A phenylalanine on a beta strand, with leucines nearby and basic residues around them, marks this site on the target, the S4 RNA-binding domain of tyrosine--tRNA ligase from Bifidobacterium longum subsp. infantis. The binder is a 94-residue minibinder that meets the site with two helices. All structures and binding effects here are computed; none are measured.

Target sequence: DRVIDAAQAAGLFKSASEARRAIKSGGVYLNNNRIEDEEQVLAEADFLAGRFALIRRGKKALGAVEN

Starting binder, the first running best: DEEEEEEEEEDEEDDEMEELIEMLLNIFNKAQEFAKRLANGSEEKKKKAKEIADIFMKYLRKFEKAEDNGDIEKMREILKELKRKFREIKKEAQ

A model of the two together, with the target as the first chain:
Amino acid sequence: DRVIDAAQAAGLFKSASEARRAIKSGGVYLNNNRIEDEEQVLAEADFLAGRFALIRRGKKALGAVEN
Amino acid sequence: DEEEEEEEEEDEEDDEMEELIEMLLNIFNKAQEFAKRLANGSEEKKKKAKEIADIFMKYLRKFEKAEDNGDIEKMREILKELKRKFREIKKEAQ
């Protein structure tokens, strides 16, 4: 699954377009690592014990993405 | 735009909120590293890794609710309790 789709499902963005713009601006993080590729997908290593990963938008918005 | 986000970050109350979120992320990163080590171990350790994730999710949901309410003290208490639980799990796994 793509990070942008997961972030939208977690409620961090209202649309895929909003998510893509935020990634281009450098404001989206997966497990505290900045995302630069709008097509980046979640890998098994991203999930804590295979359960979920954290996506951050800016400095204050967090969402959990369940596997 | 980045300018609007930086203006919000300049508020002193936002600084405290940001600090607590960074603490949560630091706890997550340490938990992930620990769970990966457990996943290479016995079946008991693999189950412990899943317990770590379940506990983190439980406290994350509490943390998010406290954040929605603007309850800084509750956010701080949740992080303190989460750290304590992880210390206990680390000792049990050794």

## Mutant 1

Does p.Leu25Asp + p.Asp54Glu gain or lose affinity for the target?

Result: It loses predicted affinity, so the starting design stays. On helix 1, Asp25 trades leucine's packing against target Arg56 for a salt bridge, while Glu54 on helix 2 keeps the bridge to target Arg51. Binder Phe56 loses touch with target Leu54, which may outweigh the new charge pair.

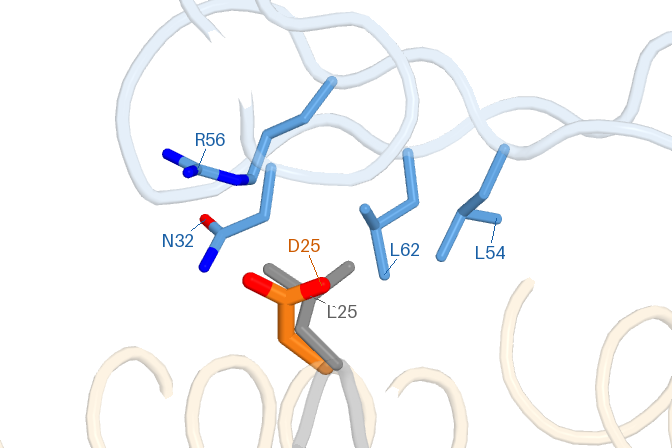
Close-up of p.Leu25Asp, with the old side chain gray, the new one orange, and target Asn32, Leu54, Arg56 and Leu62 blue. Each close-up shows one of several predicted models, with close polar atoms joined by dashes; some don't hold up in repeat predictions, and the text doesn't count them.

## Mutant 2

Does p.Lys36Asp + p.Ala53Phe make a better binder?

Result: No, it is predicted to be far worse, with no reliable bound structure. Binder Lys36 only grazes target Ala45, whereas Ala53 on helix 2 nestles against target Leu48 and Arg51, where a phenyl ring probably lacks room.

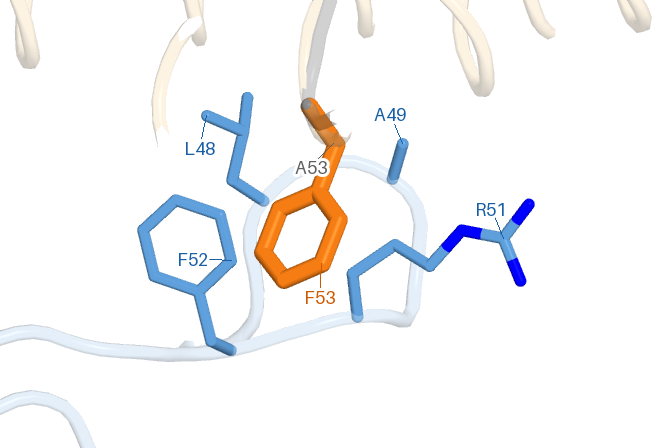
The p.Ala53Phe mutation laid onto the earlier pose, beside target Leu48, Arg51 and Phe52.

## Mutant 3

Is the effect of p.Gln32Asn + p.Leu60Ala on affinity positive, negative, or null?

Result: Negative, as predicted by the calculation. Binder Gln32 hydrogen-bonds to the backbone of target Ala45 and Asp46; asparagine, one carbon shorter, loses those bonds. Binder Ala60 finds target Phe52, but neighbouring packing on target Leu54 and Ala64 disappears. Either loss could matter.

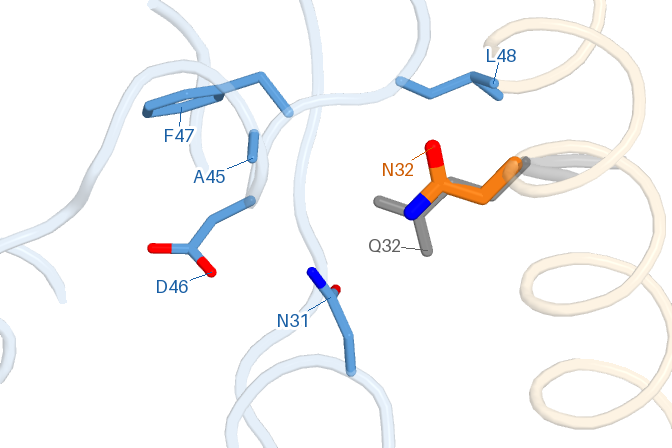
The p.Gln32Asn mutation near target Ala45, Asp46 and Leu48.

## Mutant 4

How should p.Ala53Phe + p.Asp54Gln + p.Leu60Ala rank against the running best?

Result: Far below it in predicted binding, and the binder cannot be placed with confidence. Crowding at binder position 53 is again a suspect, and neutral Gln54 cannot replace aspartate's salt bridge to target Arg51.

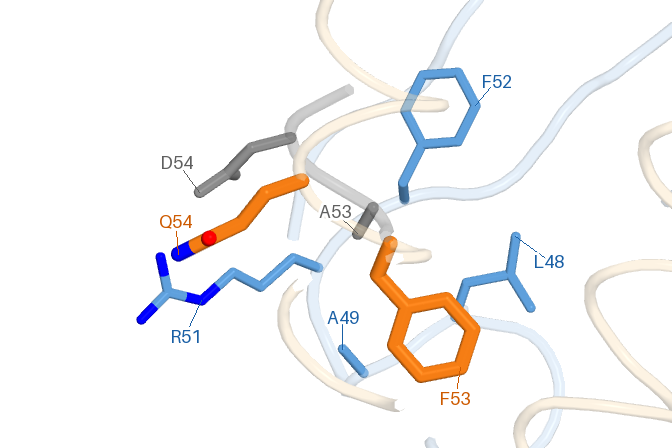
Close-up of p.Ala53Phe + p.Asp54Gln with target Leu48, Arg51 and Phe52.

## Mutant 5

Is affinity gained or lost with p.Ala31Trp + p.Ala53Tyr?

Result: Much predicted affinity is lost, and no dependable complex emerges. Both binder alanines lie by target Leu48, Ala31 only marginally. Another ring at position 53 fits the crowding explanation, though the tryptophan may also interfere.

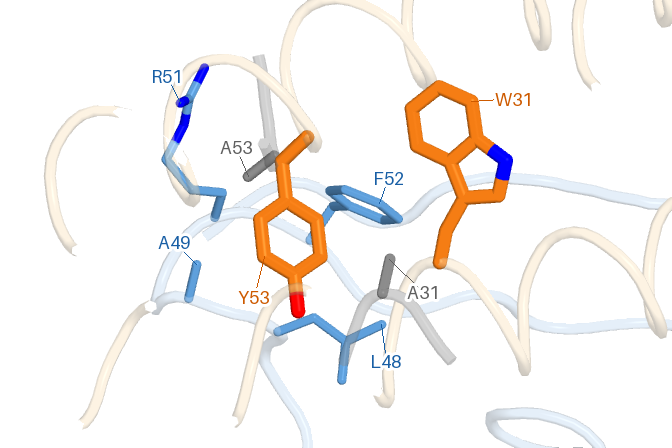
Close-up of p.Ala31Trp + p.Ala53Tyr with target Leu48, Arg51 and Phe52.

## Mutant 6

Does p.Glu8Ser + p.Leu24Thr + p.Leu25Lys improve the binder?

Result: No, predicted binding is far worse, with no settled pose. In the running best, loop residue Glu8 has no lasting target contact, Leu24 skims target Leu62, and Leu25 rests on target Asn32 and Arg56. Lysine there plausibly repels that arginine.

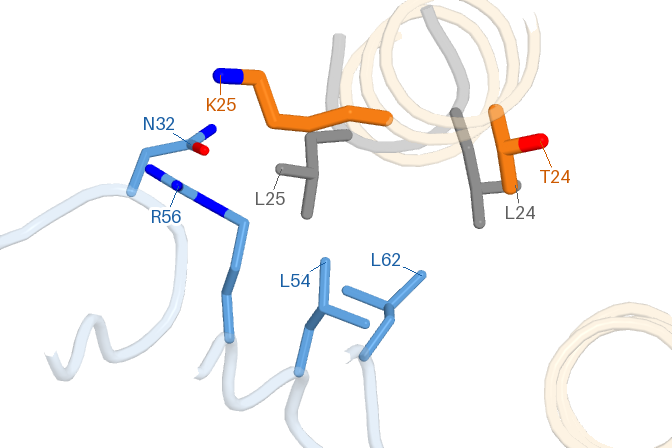
Close-up of p.Leu24Thr + p.Leu25Lys with target Asn32, Arg56 and Leu62.

## Mutant 7

Is the effect of p.Leu25Glu + p.Ala31Leu positive, negative, or null?

Result: Positive for predicted affinity, and this mutant becomes the running best. Binder Glu25 keeps leucine's packing on target Asn32 and Arg56, reaches target Leu62, and adds a salt bridge to Arg56. Compared with aspartate in mutant 1, glutamate's extra carbon may let it supply charge without sacrificing packing. Binder Leu31, like the alanine, merely brushes target Leu48, but neither mutation is tested alone.

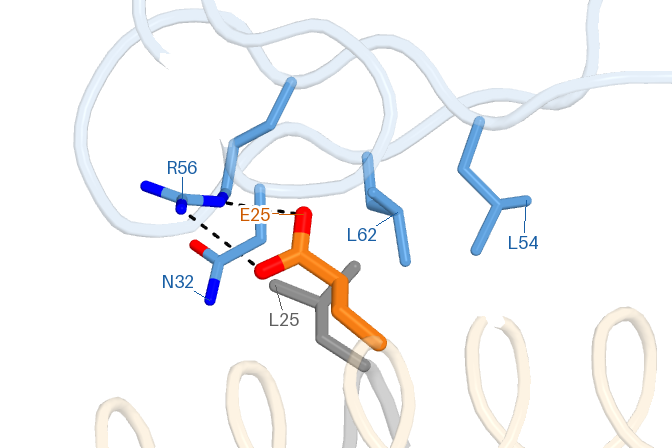
The p.Leu25Glu mutation among target Asn32, Leu54, Arg56 and Leu62.

## Mutant 8

Where does p.Leu31Arg + p.Glu64Leu rank against the running best?

Result: About level in predicted binding, so neither mutation is kept. Binder position 31 stays at the fringe of target Leu48, which may explain its tolerance. On helix 2, Leu64 sits more closely against target Leu62 than glutamate does, without evident net benefit.

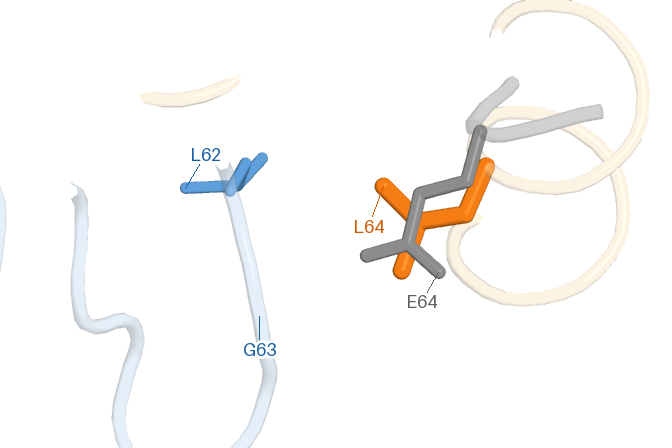
The p.Glu64Leu mutation beside target Leu62 and Gly63.

## Mutant 9

Does p.Ile21Trp + p.Asn26His + p.Lys50Gln gain or lose affinity?

Result: It loses a great deal of predicted affinity. Binder Trp21 keeps contact with target Lys60 and adds Leu62, but His26 drifts from target Asn32, and Gln50 hardly reaches target Arg51, where lysine packs. Binder Phe56 also leaves target Leu48, suggesting that the helices seat less well.

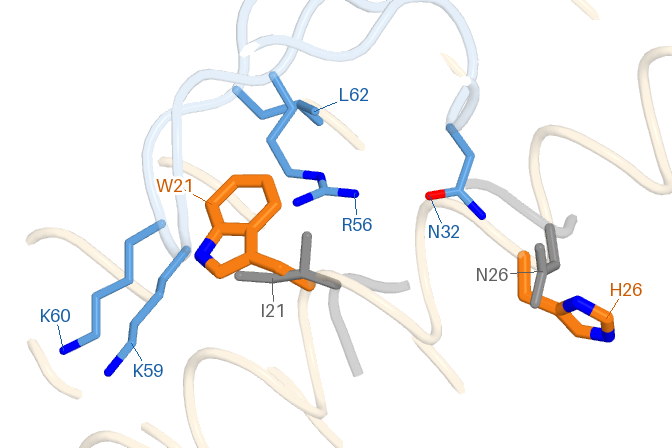
Close-up of p.Ile21Trp + p.Asn26His with target Asn32, Lys60 and Leu62.

## Mutant 10

Does p.Asn29Ser + p.Phe56Leu make a better binder?

Result: No, a far worse one by prediction, with no trustworthy pose. Binder Asn29 hydrogen-bonds to the backbone of target Asn31, and Phe56 covers target Leu48, Phe52 and Leu54. The smaller replacements probably fall short of one or both jobs.

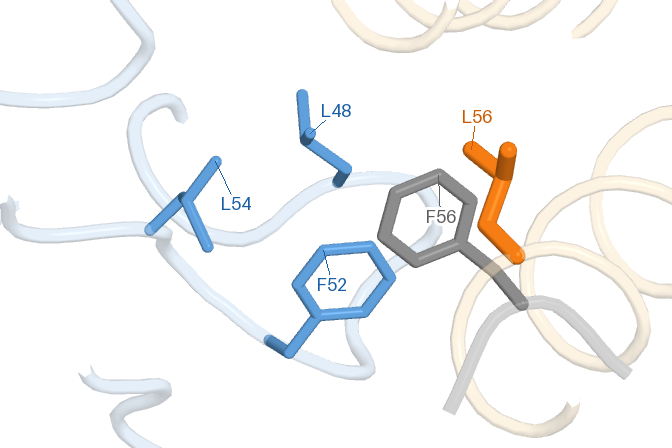
The p.Phe56Leu mutation facing target Leu48, Phe52 and Leu54.

## Mutant 11

Is p.Asn26Gly + p.Leu60Trp positive, negative, or null for affinity?

Result: Negative, as modelled. Binder Trp60 lies across target Leu62, Gly63 and Ala64, more contact than leucine makes, so packing does not explain the drop. Gly26 gives up a faint touch on target Asn32 and may loosen helix 1.

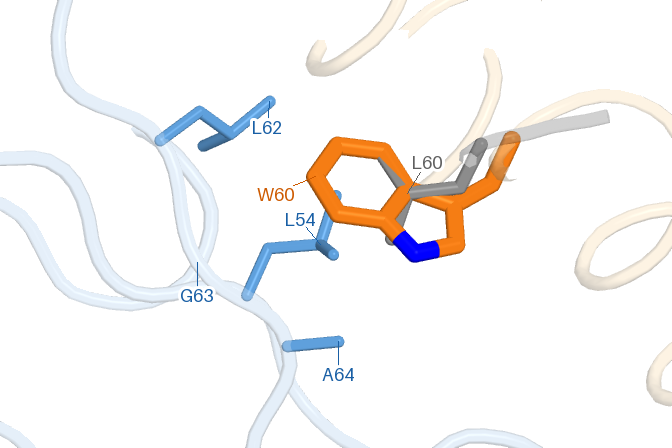
The p.Leu60Trp mutation near target Leu54, Leu62, Gly63 and Ala64.

## Mutant 12

How should p.Lys50Trp + p.Ala53Gln + p.Met57Tyr rank against the running best?

Result: Far below it in computed binding, without a credible complex. The original helix 2 residues fit against target Leu48, Arg51 and Phe52. Every replacement is bulkier, so together they may hold the helix away.

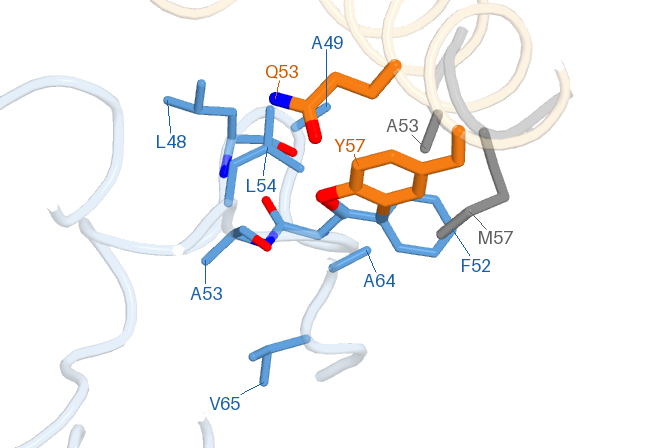
Close-up of p.Ala53Gln + p.Met57Tyr with target Leu48, Phe52 and Ala64.

## Mutant 13

Is affinity gained or lost with p.Leu24Ala + p.Glu25Ala + p.Ala35Gly?

Result: Predicted affinity falls sharply. Binder Ala25 makes a backbone hydrogen bond to target Asn32 but forfeits glutamate's packing and its bridge to target Arg56. Binder Asp14 also loses its bridge to target Lys60. These losses seem to outweigh new hydrogen bonds elsewhere. Binder positions 24 and 35 remain peripheral, though glycine may weaken the helix.

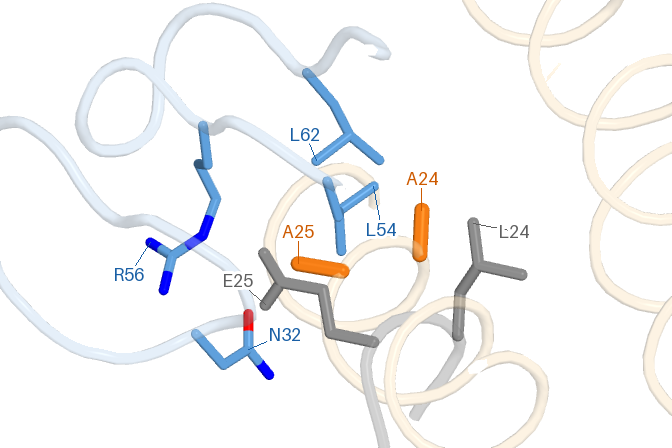
Close-up of p.Leu24Ala + p.Glu25Ala with target Asn32, Arg56 and Leu62.

## Mutant 14

Does p.Glu18Lys + p.Phe28Leu improve the binder?

Result: No, it is expected to bind far worse, and its placement is uncertain. Binder Phe28 spans target Asn31, Leu48, Phe52, Ala53 and Leu54, a surface leucine probably cannot cover. Lys18 also puts positive charge where glutamate meets target Lys59 and Lys60.

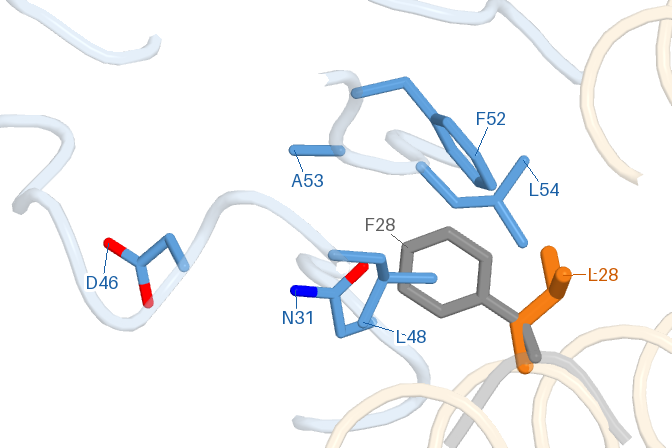
The p.Phe28Leu mutation among target Asn31, Leu48, Phe52 and Leu54.

## Mutant 15

Is the effect of p.Phe28Trp + p.Ala53Phe + p.Glu64Asp positive, negative, or null?

Result: Strongly negative for predicted affinity, with no reliable pose. Binder Glu64 is marginal to the interface, but positions 28 and 53 both press on target Leu48, so enlarging them likely causes crowding. With Phe53 present, little can be concluded about Trp28.

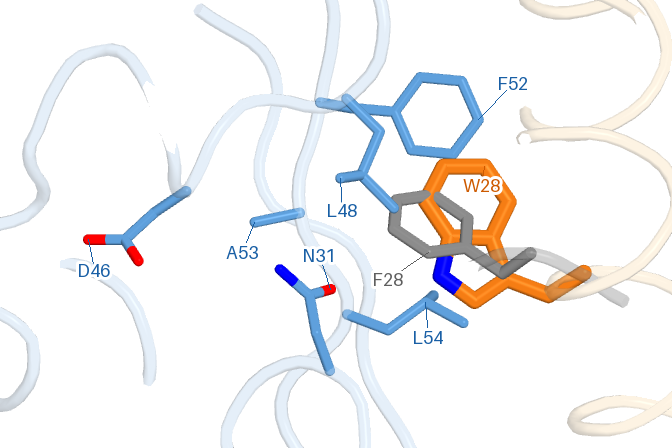
The p.Phe28Trp mutation among target Asn31, Leu48, Phe52 and Leu54.

## Mutant 16

Where does p.Glu25Asp + p.Phe28Trp + p.Glu67Lys rank against the running best?

Result: Far below it in predicted binding. Binder Asp25 still bridges to target Arg56, Trp28 keeps most of phenylalanine's contacts, and Lys67 bonds to the backbone of target Lys60. However, binder Gln32 loses its hydrogen bonds to target Ala45 and Asp46, perhaps displaced by the larger ring one helical turn away.

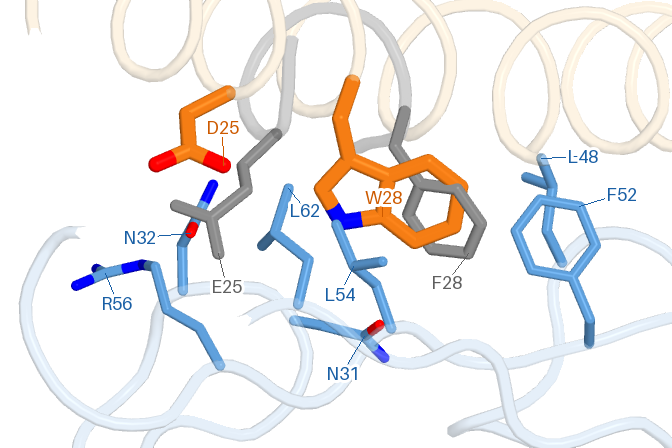
Close-up of p.Glu25Asp + p.Phe28Trp with target Leu48, Phe52 and Arg56.

## Mutant 17

Does p.Leu24Tyr + p.Ala49Gly gain or lose affinity?

Result: It loses heavily in predicted affinity, which the contacts do not explain. Binder Tyr24 drops a slight contact with target Leu62, and binder Gly49 still just grazes target Ala49. Glycine might destabilize helix 2.

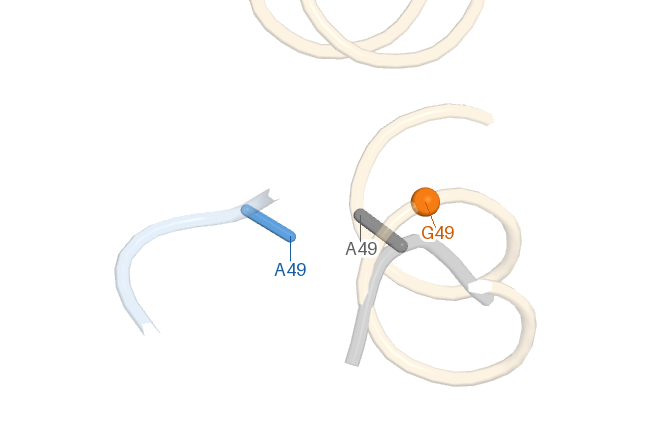
The binder's p.Ala49Gly mutation opposite the target's own Ala49.

## Mutant 18

Does p.Leu31Ala + p.Glu67Leu make a better binder?

Result: Yes, by prediction, and it becomes the running best. Binder position 31 reverts to alanine and stays peripheral. On helix 2, Leu67 packs against target Lys60, which glutamate scarcely reaches; lysine's long hydrocarbon stem can suit a nonpolar partner. New salt bridges, from binder Asp15 to target Lys59 and binder Glu18 to target Arg56, may also help offset some lost packing.

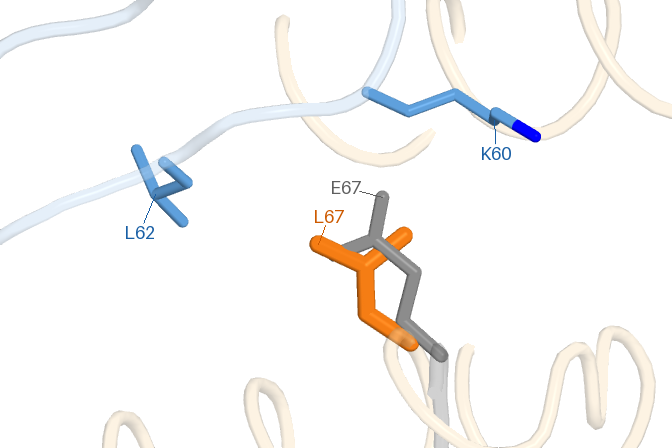
The p.Glu67Leu mutation beside target Lys60 and Leu62.

## Mutant 19

Is the effect of p.Glu18Ala + p.Gln32Lys + p.Lys50Gln positive, negative, or null?

Result: Positive for predicted affinity, and all three mutations are kept. Binder Gln50 hydrogen-bonds to target Arg51 and the backbone of target Ala49, where lysine makes little contact. Binder Lys32 retains the backbone bond to target Ala45 and packs on target Asp46 and Phe47 without bonding to them. Binder Ala18 still touches target Lys59 but gives up the bridge to Arg56, and binder Leu67 no longer packs on target Lys60. Gln50 looks helpful, yet it lacks these bonds in mutant 9, so any benefit probably depends on context.

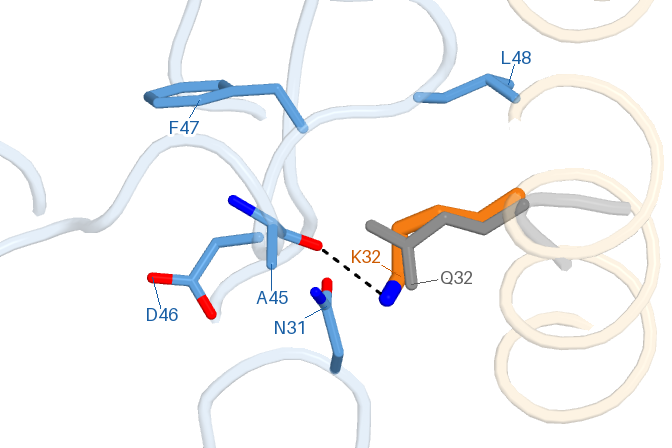
The p.Gln32Lys mutation near target Ala45, Asp46, Phe47 and Leu48.

## The best design

Mutant 19 is the overall best and is predicted to bind far better than the start. It carries p.Glu18Ala + p.Leu25Glu + p.Gln32Lys + p.Lys50Gln + p.Glu67Leu, and its interface is modelled with confidence.

Final sequence: DEEEEEEEEEDEEDDEMAELIEMLENIFNKAKEFAKRLANGSEEKKKKAQEIADIFMKYLRKFEKALDNGDIEKMREILKELKRKFREIKKEAQ

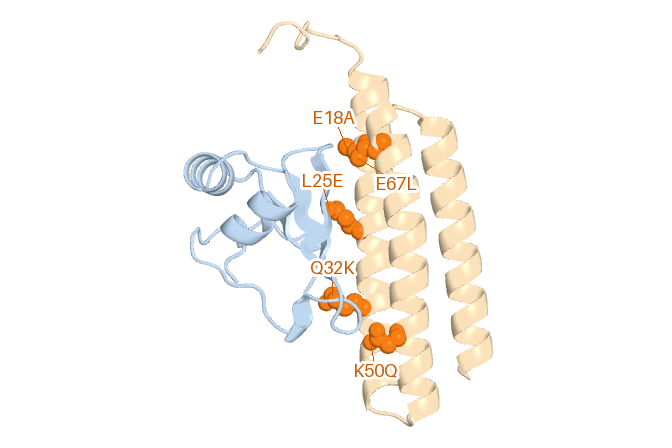
The whole final complex, target pale blue and binder pale orange, with side chains that differ from the start as orange spheres.

## What does this target want from a binder?

The predictions favor phenylalanines at binder positions 28 and 56, covering the hydrophobic patch of target Leu48, Phe52 and Leu54, with a small alanine at binder position 53. Around that core, they favor acids facing the target's basic residues: Glu25 to Arg56, Asp54 to Arg51, Asp14 to Lys60 and Asp15 to Lys59. Binder Arg61 pairs with target Glu66, and nonpolar binder Met17 and Ile21 lie along target Lys60. Binder positions 29, 32 and 50 suit hydrogen-bond donors long enough to reach the target's backbone.

Because mutations always come in groups here, rules for single positions are inferences. The predictions lean against bulk at binder position 53, resizing either core phenylalanine, shortening the side chain at 25 or 32, positive charge facing target Arg56, and glycine within the helices.